# Mutations in a minibinder against a bacterial DUF1579 domain-containing protein

Target sequence: METTQKQPESTPHSEPQREHQWLQKLVGEWSYETEVTMGADQPPEKSTGTETVRSLSGLWILAEGQGEMPGCGLATTLMTIGYDPQQQKYVGTWVGSMMTYLWRYEGELDAGETTLTLYSDGPAMTGDGKLAKYKDAIEFKNDNHRVMISHVLGDDGQWQHFMTANYRRKQ

Starting binder sequence: SEEKELFEKFIANNYSILDRKGLLNSPDKSLLKFIDRLIDIFEKTGKAEDVQPGVAFFVFFYY

Co-folded model of the target and the binder:
């Protein structure tokens, strides 16, 4: 009778799938060095910090960062990343003690399963309240070394690199 | 130039942000020095592409 049409969907919400399992590569203790290019003949701006990444039930990772930031002393950040099977997308957020804007990510893992690219909308470089497109690519060089490379989409339709952060697993 | 005018408007908008954060008169001048460095680079080269990474970094972290 009509009761059969209401059978619950078989949803693996309690069982991590391949995409959730991939995120667990991020779990651990990391140190990082960030570089921002300041022109062709100028030394880059550099900063350092640490990041502790924990698993939430094998479904999410929680990355808590800490580092010195200009004007803020010691800044703290929190990045969350998961995978939504219904959207077939990685999803996440990023917030920090020096900002009030909530960065929201949607992303995809490449076919080689080494690079997760997170897309977001954020404040435009014009400073006038408009939004621009950003991408943050997390690439594993090996299990103990990952690089985050950040770009903003310019008005010319070209992705413009602005930051590289090298993360190395603490030994 | 058109690039100079756009950069000057960006700087003005971001000084407003710094004022609201209480940083214009802070004894910690490191963020102001960062912004001054961007201004100096642009005045030397006249090229927006030389300062765009620093501008993006500021927007990415401080809004």
């Amino acid at each position: 009778m009509e009761t059969t049409q209401k059978q619950p969907e078989s949803t693996p919400h309690s069982e991590p799938q391949r995409e959730h399992q991939w995120l667990q590569k991020l779990v651990g203790e990391w140190s990082y060095e960030t570089e921002v290019t300041m022109g062709a003949d100028q030394p880059p701006e550099k900063s350092t910090g640490t990041e502790t990444v924990r698993s939430l039930s094998g479904l999410w990772i929680l990355a808590e960062g800490q580092g010195e930031m200009p004007g803020c002393g010691l800044a703290t950040t929190l990045m969350t990343i998961g995978y939504d099977p219904q959207q077939q997308k990685y999803v996440g957020t990023w917030v920090g003690s020096m900002m009030t804007y909530l960065w929201r990510y949607e992303g995809e893992l490449d076919a080689g399963e080494t690079t997760l690219t997170l897309y977001s909308d954020g404040p435009a470089m014009t400073g006038d309240g408009k939004l621009a497109k950003y991408k943050d690519a997390i690439e594993f060089k090996n299990d103990n070394h990952r690089v985050m490379i950040s770009h903003v989409l310019g008005d010319d339709g070209q992705w413009q690199h602005f930051m590289t952060a090298n993360y190395r697993r603490k030994q | 130039s058109e690039e100079k005018e756009l950069f000057e408007k960006f700087i003005a908008n971001n000084y407003s942000i710094l004022d609201r954060k209480g940083l214009l008169n802070s004894p910690d001048k490191s963020l102001l020095k960062f912004i001054d460095r961007l201004i100096d680079i642009f005045e030397k080269t006249g090229k927006a592409e030389d300062v765009q990474p620093g501008v993006a970094f500021f927007v990415f972290f401080y809004y």

All structures were predicted, and each effect came from comparing computed interfaces rather than from measurement.

## D50W

As a result of D50W, predicted affinity fell sharply from that of the starting sequence, which remained the working design. D50, in binder helix 3, had only grazed target M38, G39 and A40, yet the variant could not be placed reliably. Tryptophan may have been too bulky beside this target loop.

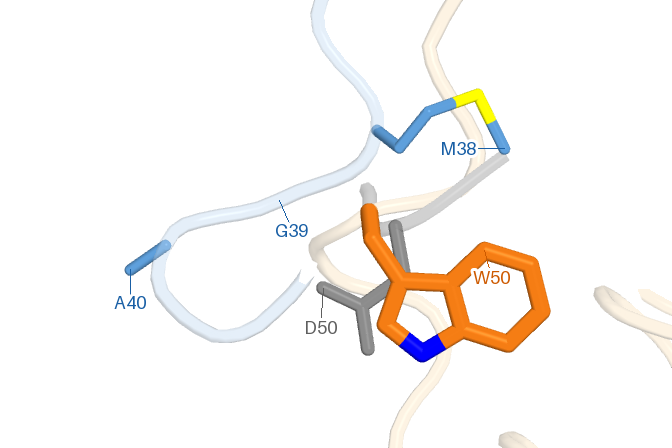
D50W beside target M38, G39 and A40, with the old side chain gray, the new one orange and target residues blue. Each close-up shows one of several predicted models, with close polar atoms joined by dashes; the discussion ignores those that don't recur across predictions.

## F57I

With F57I, the binder likely ranked far below the working design. F57, in helix 3, had rested against target V36, M69 and M163, and the variant had no dependable binding mode. Isoleucine is also hydrophobic, but its shorter, branched side chain probably could not span this patch as the ring did.

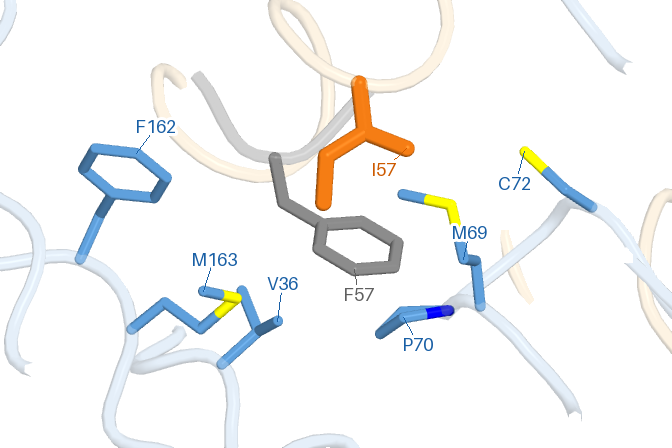
F57I with target V36, M69 and M163.

## R37N

The R37N variant was predicted to bind far more weakly than the working design. From helix 2, R37 had touched target M38, hydrogen-bonded to the P43 backbone and formed a salt bridge with E45. No convincing complex emerged with asparagine, which presumably lacked the necessary reach and charge.

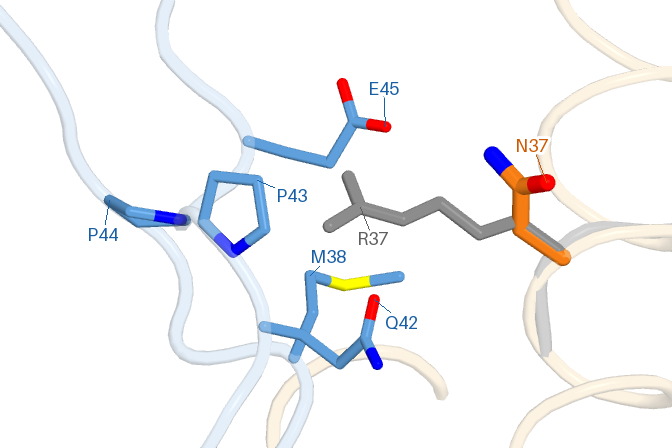
R37N overlaid on the earlier design's pose, near target M38, P43 and E45.

## Y63I

Y63I lowered predicted affinity. The binder's terminal residue kept its contact with target P123 but lost its backbone hydrogen bonds to T100 and Y101, while binder F60 parted from target M163. Because those bonds involved only main-chain atoms, isoleucine may have acted indirectly, by shifting the terminus.

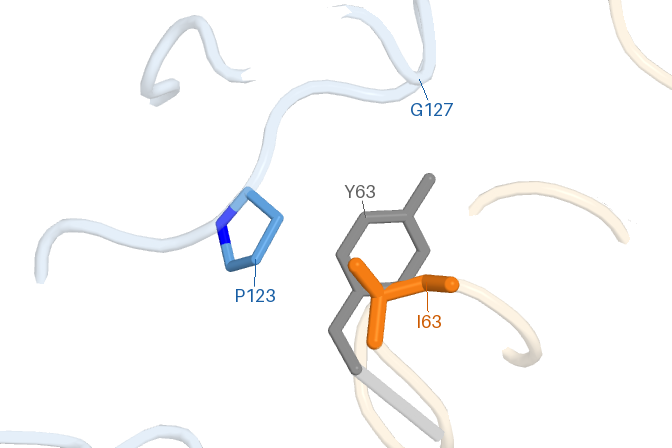
Y63I beside target P123 and G127.

## D50T and F61M

With D50T and F61M together, the binder was expected to rank far below the working design. D50 had skirted the target loop around G39, while F61, also in helix 3, had lain against target M69, W94, M98 and M163. The variant's placement was uncertain, and neither mutation could be blamed individually.

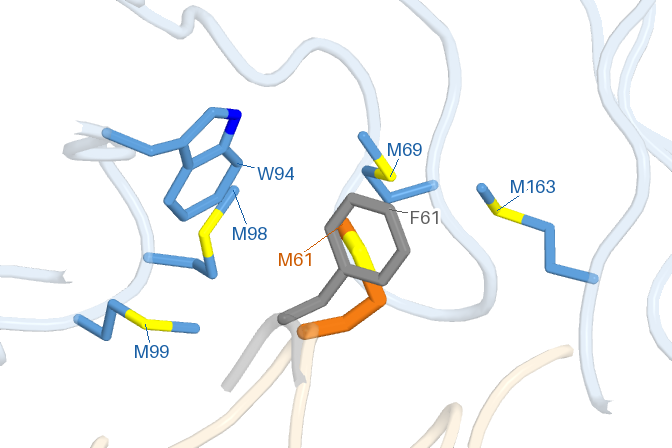
F61M among target M69, W94, M98 and M163.

## Y62M

The Y62M variant was modelled as a weaker binder than the working design. At the end of helix 3, Y62 had contacted target M69, P70, C72 and M98 and hydrogen-bonded to the P70 backbone. Methionine offers neither a ring nor a hydroxyl, which may explain why no reliable complex was obtained.

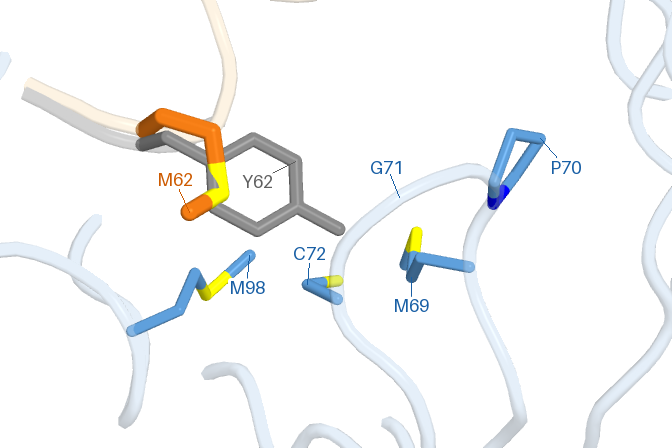
Y62M with target M69, P70, C72 and M98.

## L31M

After L31M, predicted affinity held, and leucine was retained. Both side chains reached target P70 from helix 2, suggesting that either hydrophobic residue sufficed. Elsewhere, binder L23 met target G71, and binder F60 gained a backbone hydrogen bond to target W103 while losing contact with M163.

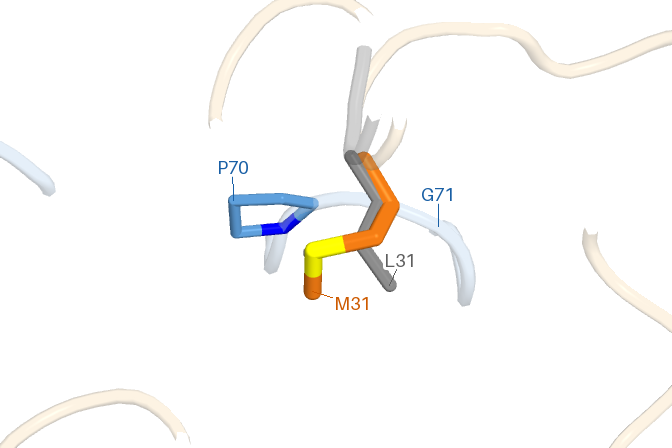
L31M beside target P70 and G71.

## I41S

With I41S, the binder likely fell far below the working design. I41, in helix 2, had leaned on target M38 and Q42, and the variant found no well-defined position. Small, polar serine probably removed hydrophobic cover from that methionine.

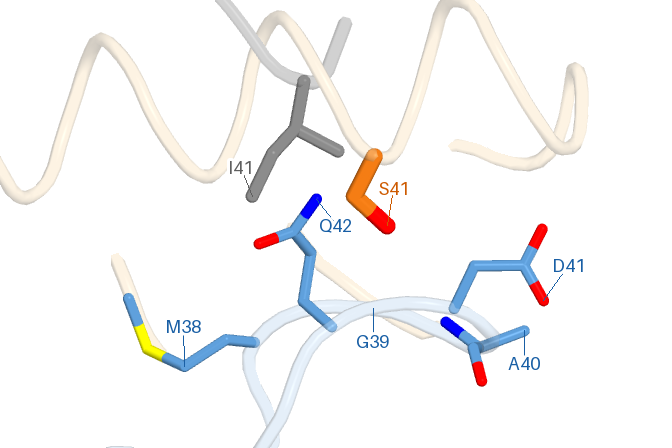
I41S beside target residues M38 through Q42.

## F10T

The F10T variant was predicted to bind more tightly and became the working design. In helix 1, F10 had touched target M125 and T126, whereas threonine touched only T126. Binder K21 gained a hydrogen bond to the target M98 backbone, and binder N13 and L31 reached target D128 and G71, respectively.

Against this, binder Y62 lost its packing with target P70, and binder Y63 lost both backbone hydrogen bonds, so those bonds were apparently not indispensable. The smaller side chain may have let the binder settle differently.

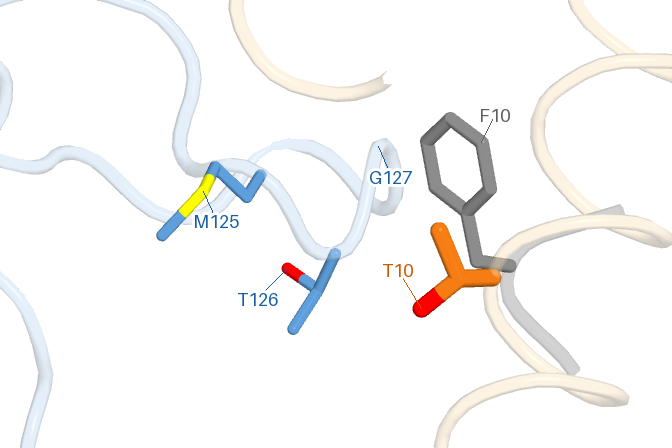
F10T with target M125, T126 and G127.

## F60D and Y62Q

As a result of F60D and Y62Q, computed affinity dropped far below that of the new working design. F60, in helix 3, had nestled among target W94, W103, Y134, F162 and M163, while binder Y62 had engaged target M69, M98 and the P70 backbone. No trustworthy complex remained. Burying aspartate among aromatic residues was probably costly, although the two mutations were not separated.

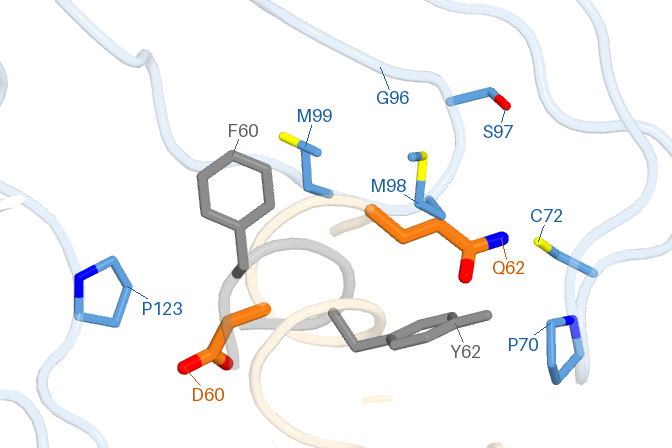
F60D and Y62Q overlaid on the earlier design's pose, near target P70, C72, M98 and P123.

## R37A

With R37A, the binder was expected to rank far below the working design. Arginine had again engaged target M38, P43 and E45, and without it the binding mode was unresolved. Alanine's failure suggested that the earlier loss reflected arginine's absence more than anything peculiar to asparagine.

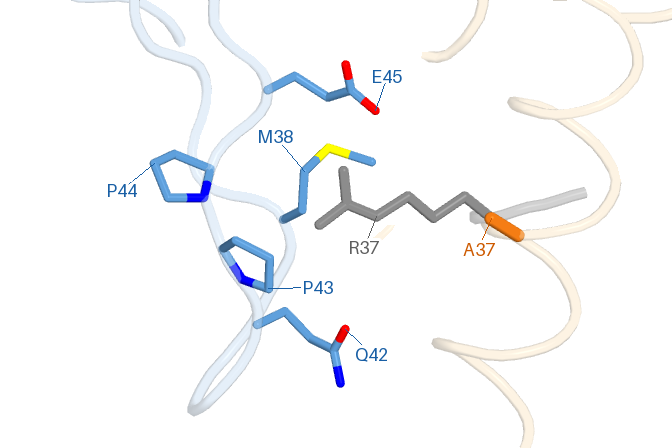
R37A superimposed on the earlier design's pose, with target M38, P43 and E45.

## R37N

R37N, now made alongside T10, was predicted to bind far more weakly than the working design. The variant again lacked a credible placement, so the gain from helix 1 apparently could not offset losing arginine's bonds to target P43 and E45.

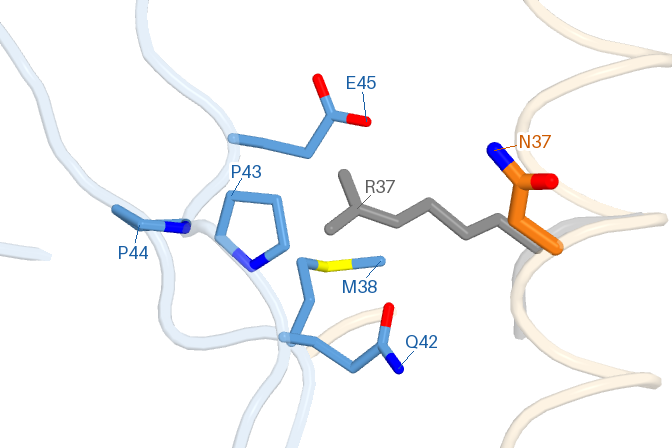
R37N laid onto the earlier design's pose, beside target M38, P43 and E45.

## Q52H and F61M

Together, Q52H and F61M greatly reduced predicted affinity. In helix 3, Q52 had touched target M125, and binder F61 had occupied the methionine-rich patch around target W94. The variant's geometry was too uncertain to show which mutation was responsible.

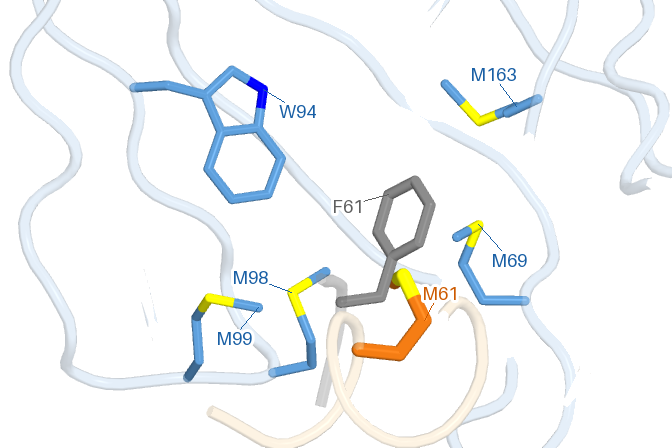
F61M, from the variant with Q52H, near target M69, W94 and M98.

## I41W

With I41W, the binder likely ranked far below the working design. Isoleucine had rested on target M38, and tryptophan yielded no reliable arrangement. Taken with I41S, this suggested a site needing a hydrophobic side chain of moderate size.

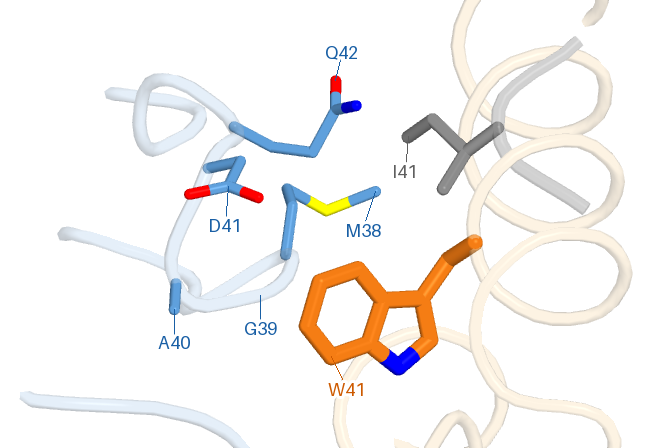
I41W beside target M38, G39 and Q42.

## Q52M and F61M

The variant combining Q52M and F61M was predicted to bind more tightly, and both mutations joined T10 in the working design. M52 kept the contact with target M125, while binder M61 retained target M69, W94 and M98. Neither binder M61 nor F60 now reached target M163.

In helix 1, K9 and T10 gained contacts with target T126 and M125, respectively. Binder N13 moved its hydrogen bond from the backbone of target T126 to that of M125 and left D128. Methionine at binder position 61 was evidently acceptable here, casting suspicion on D50T and Q52H in the earlier pairs, but neither new mutation could be credited alone.

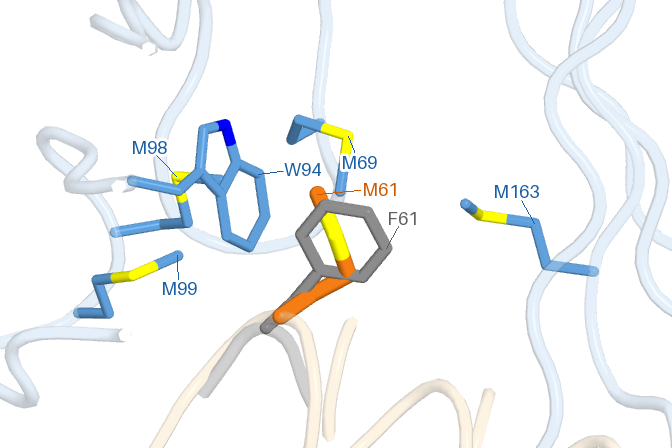
F61M, from the variant with Q52M, near target M69, W94, M98 and M163.

## G54V

As a result of G54V, modelled affinity decreased steeply. G54, in helix 3, had only brushed target V36, T37 and M38, and the variant could not be positioned with confidence. Glycine probably allowed a close approach that left no room for valine.

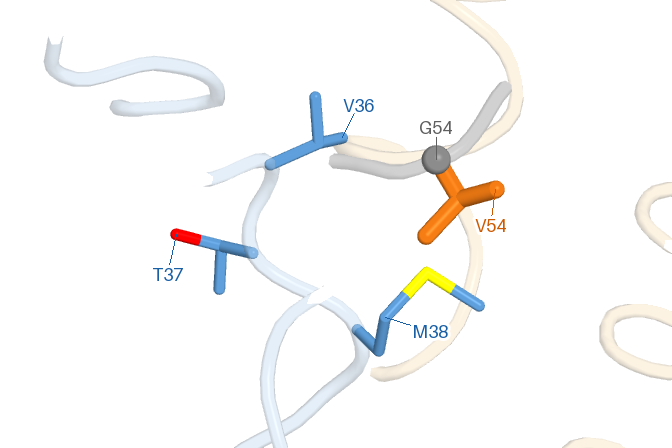
G54V facing target V36, T37 and M38.

## T10Y

With T10Y, the binder likely ranked above the working design, and it was carried forward. Tyrosine touched target M125 and T126, as threonine had. Binder R37 gained a hydrogen bond to target Q42, binder M52 reached target Q160, and binder I41 met target G39, with which binder D50 lost its packing and a backbone hydrogen bond.

The unchanged partners at position 10 did not explain the gain, but small size was evidently not required. Both favorable replacements carried a hydroxyl, although neither showed a hydrogen bond to the target.

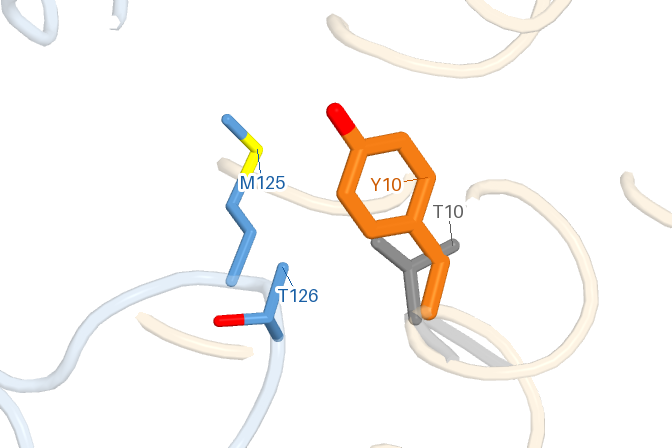
T10Y beside target M125 and T126.

## N14L and S30R

The variant with N14L and S30R was predicted to bind about as well as the working design and was not adopted. Position 14, in helix 1, made no persistent target contact with either side chain. In helix 2, R30 kept serine's contact with target P70 and added a salt bridge to E68. However, binder D28 now lay near that same negative charge, and repulsion may have offset the benefit, amid several other gained and lost contacts.

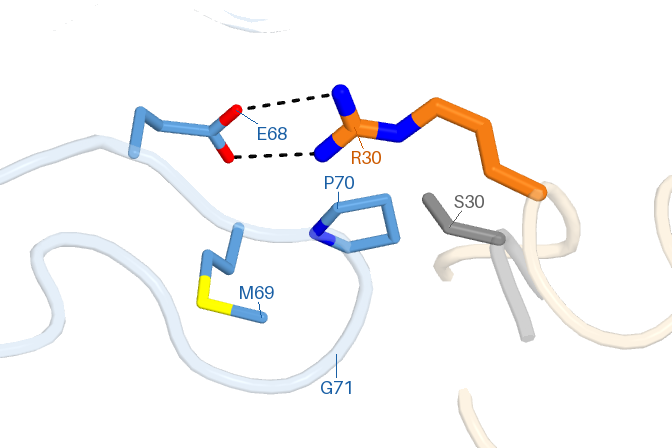
S30R with target E68, P70 and G71.

## M52Q

After the reversion M52Q, predicted affinity held, and the working design kept methionine. Glutamine still touched target M125 but no longer reached Q160. This hinted that F61M had supplied the earlier paired gain, although binder position 10 had changed in between.

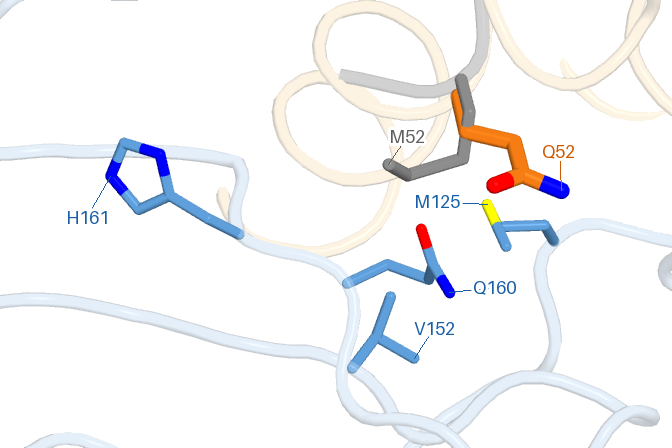
M52Q near target M125 and Q160.

## The design carrying F10Y, Q52M and F61M

The best design overall was the one produced by T10Y. It had a confidently modelled interface and was predicted to bind far better than the starting binder.

Final sequence: SEEKELFEKYIANNYSILDRKGLLNSPDKSLLKFIDRLIDIFEKTGKAEDVMPGVAFFVFMYY

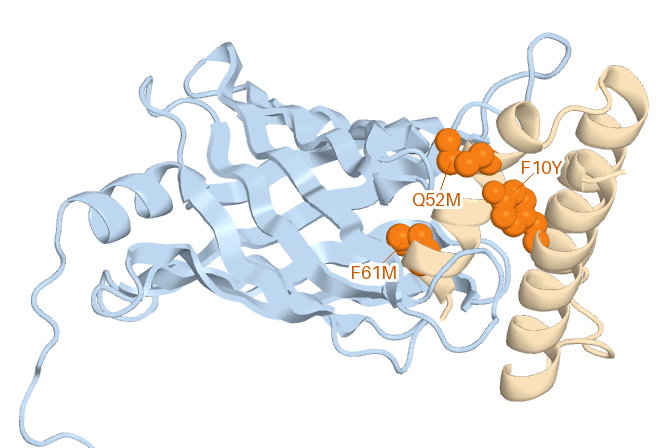
The final complex, with the target pale blue, the binder pale orange and the side chains changed by F10Y, Q52M and F61M as orange spheres.

## What the target wants from a binder

The predictions favored a hydrophobic helix 3 against the target's aromatic and methionine-rich surface. On the binder, this meant rings at 57, 60 and 62, flexible methionine at 61, and methionine or glutamine at 52. Tyrosine was preferred to isoleucine at the terminus.

In helix 2, they favored a long, positive arginine at 37 to reach target P43 and E45, and a medium-sized hydrophobic residue at 41 to cover target M38. Binder position 31 accepted leucine or methionine. In helix 1, they favored tyrosine at 10 beside target M125 and T126, though it was never compared directly with phenylalanine.

The predictions argued against added bulk at binder positions 50 and 54, shortening and neutralizing R37, placing serine or tryptophan at 41, and exchanging the rings at 57, 60 and 62 for the aliphatic or polar side chains tried.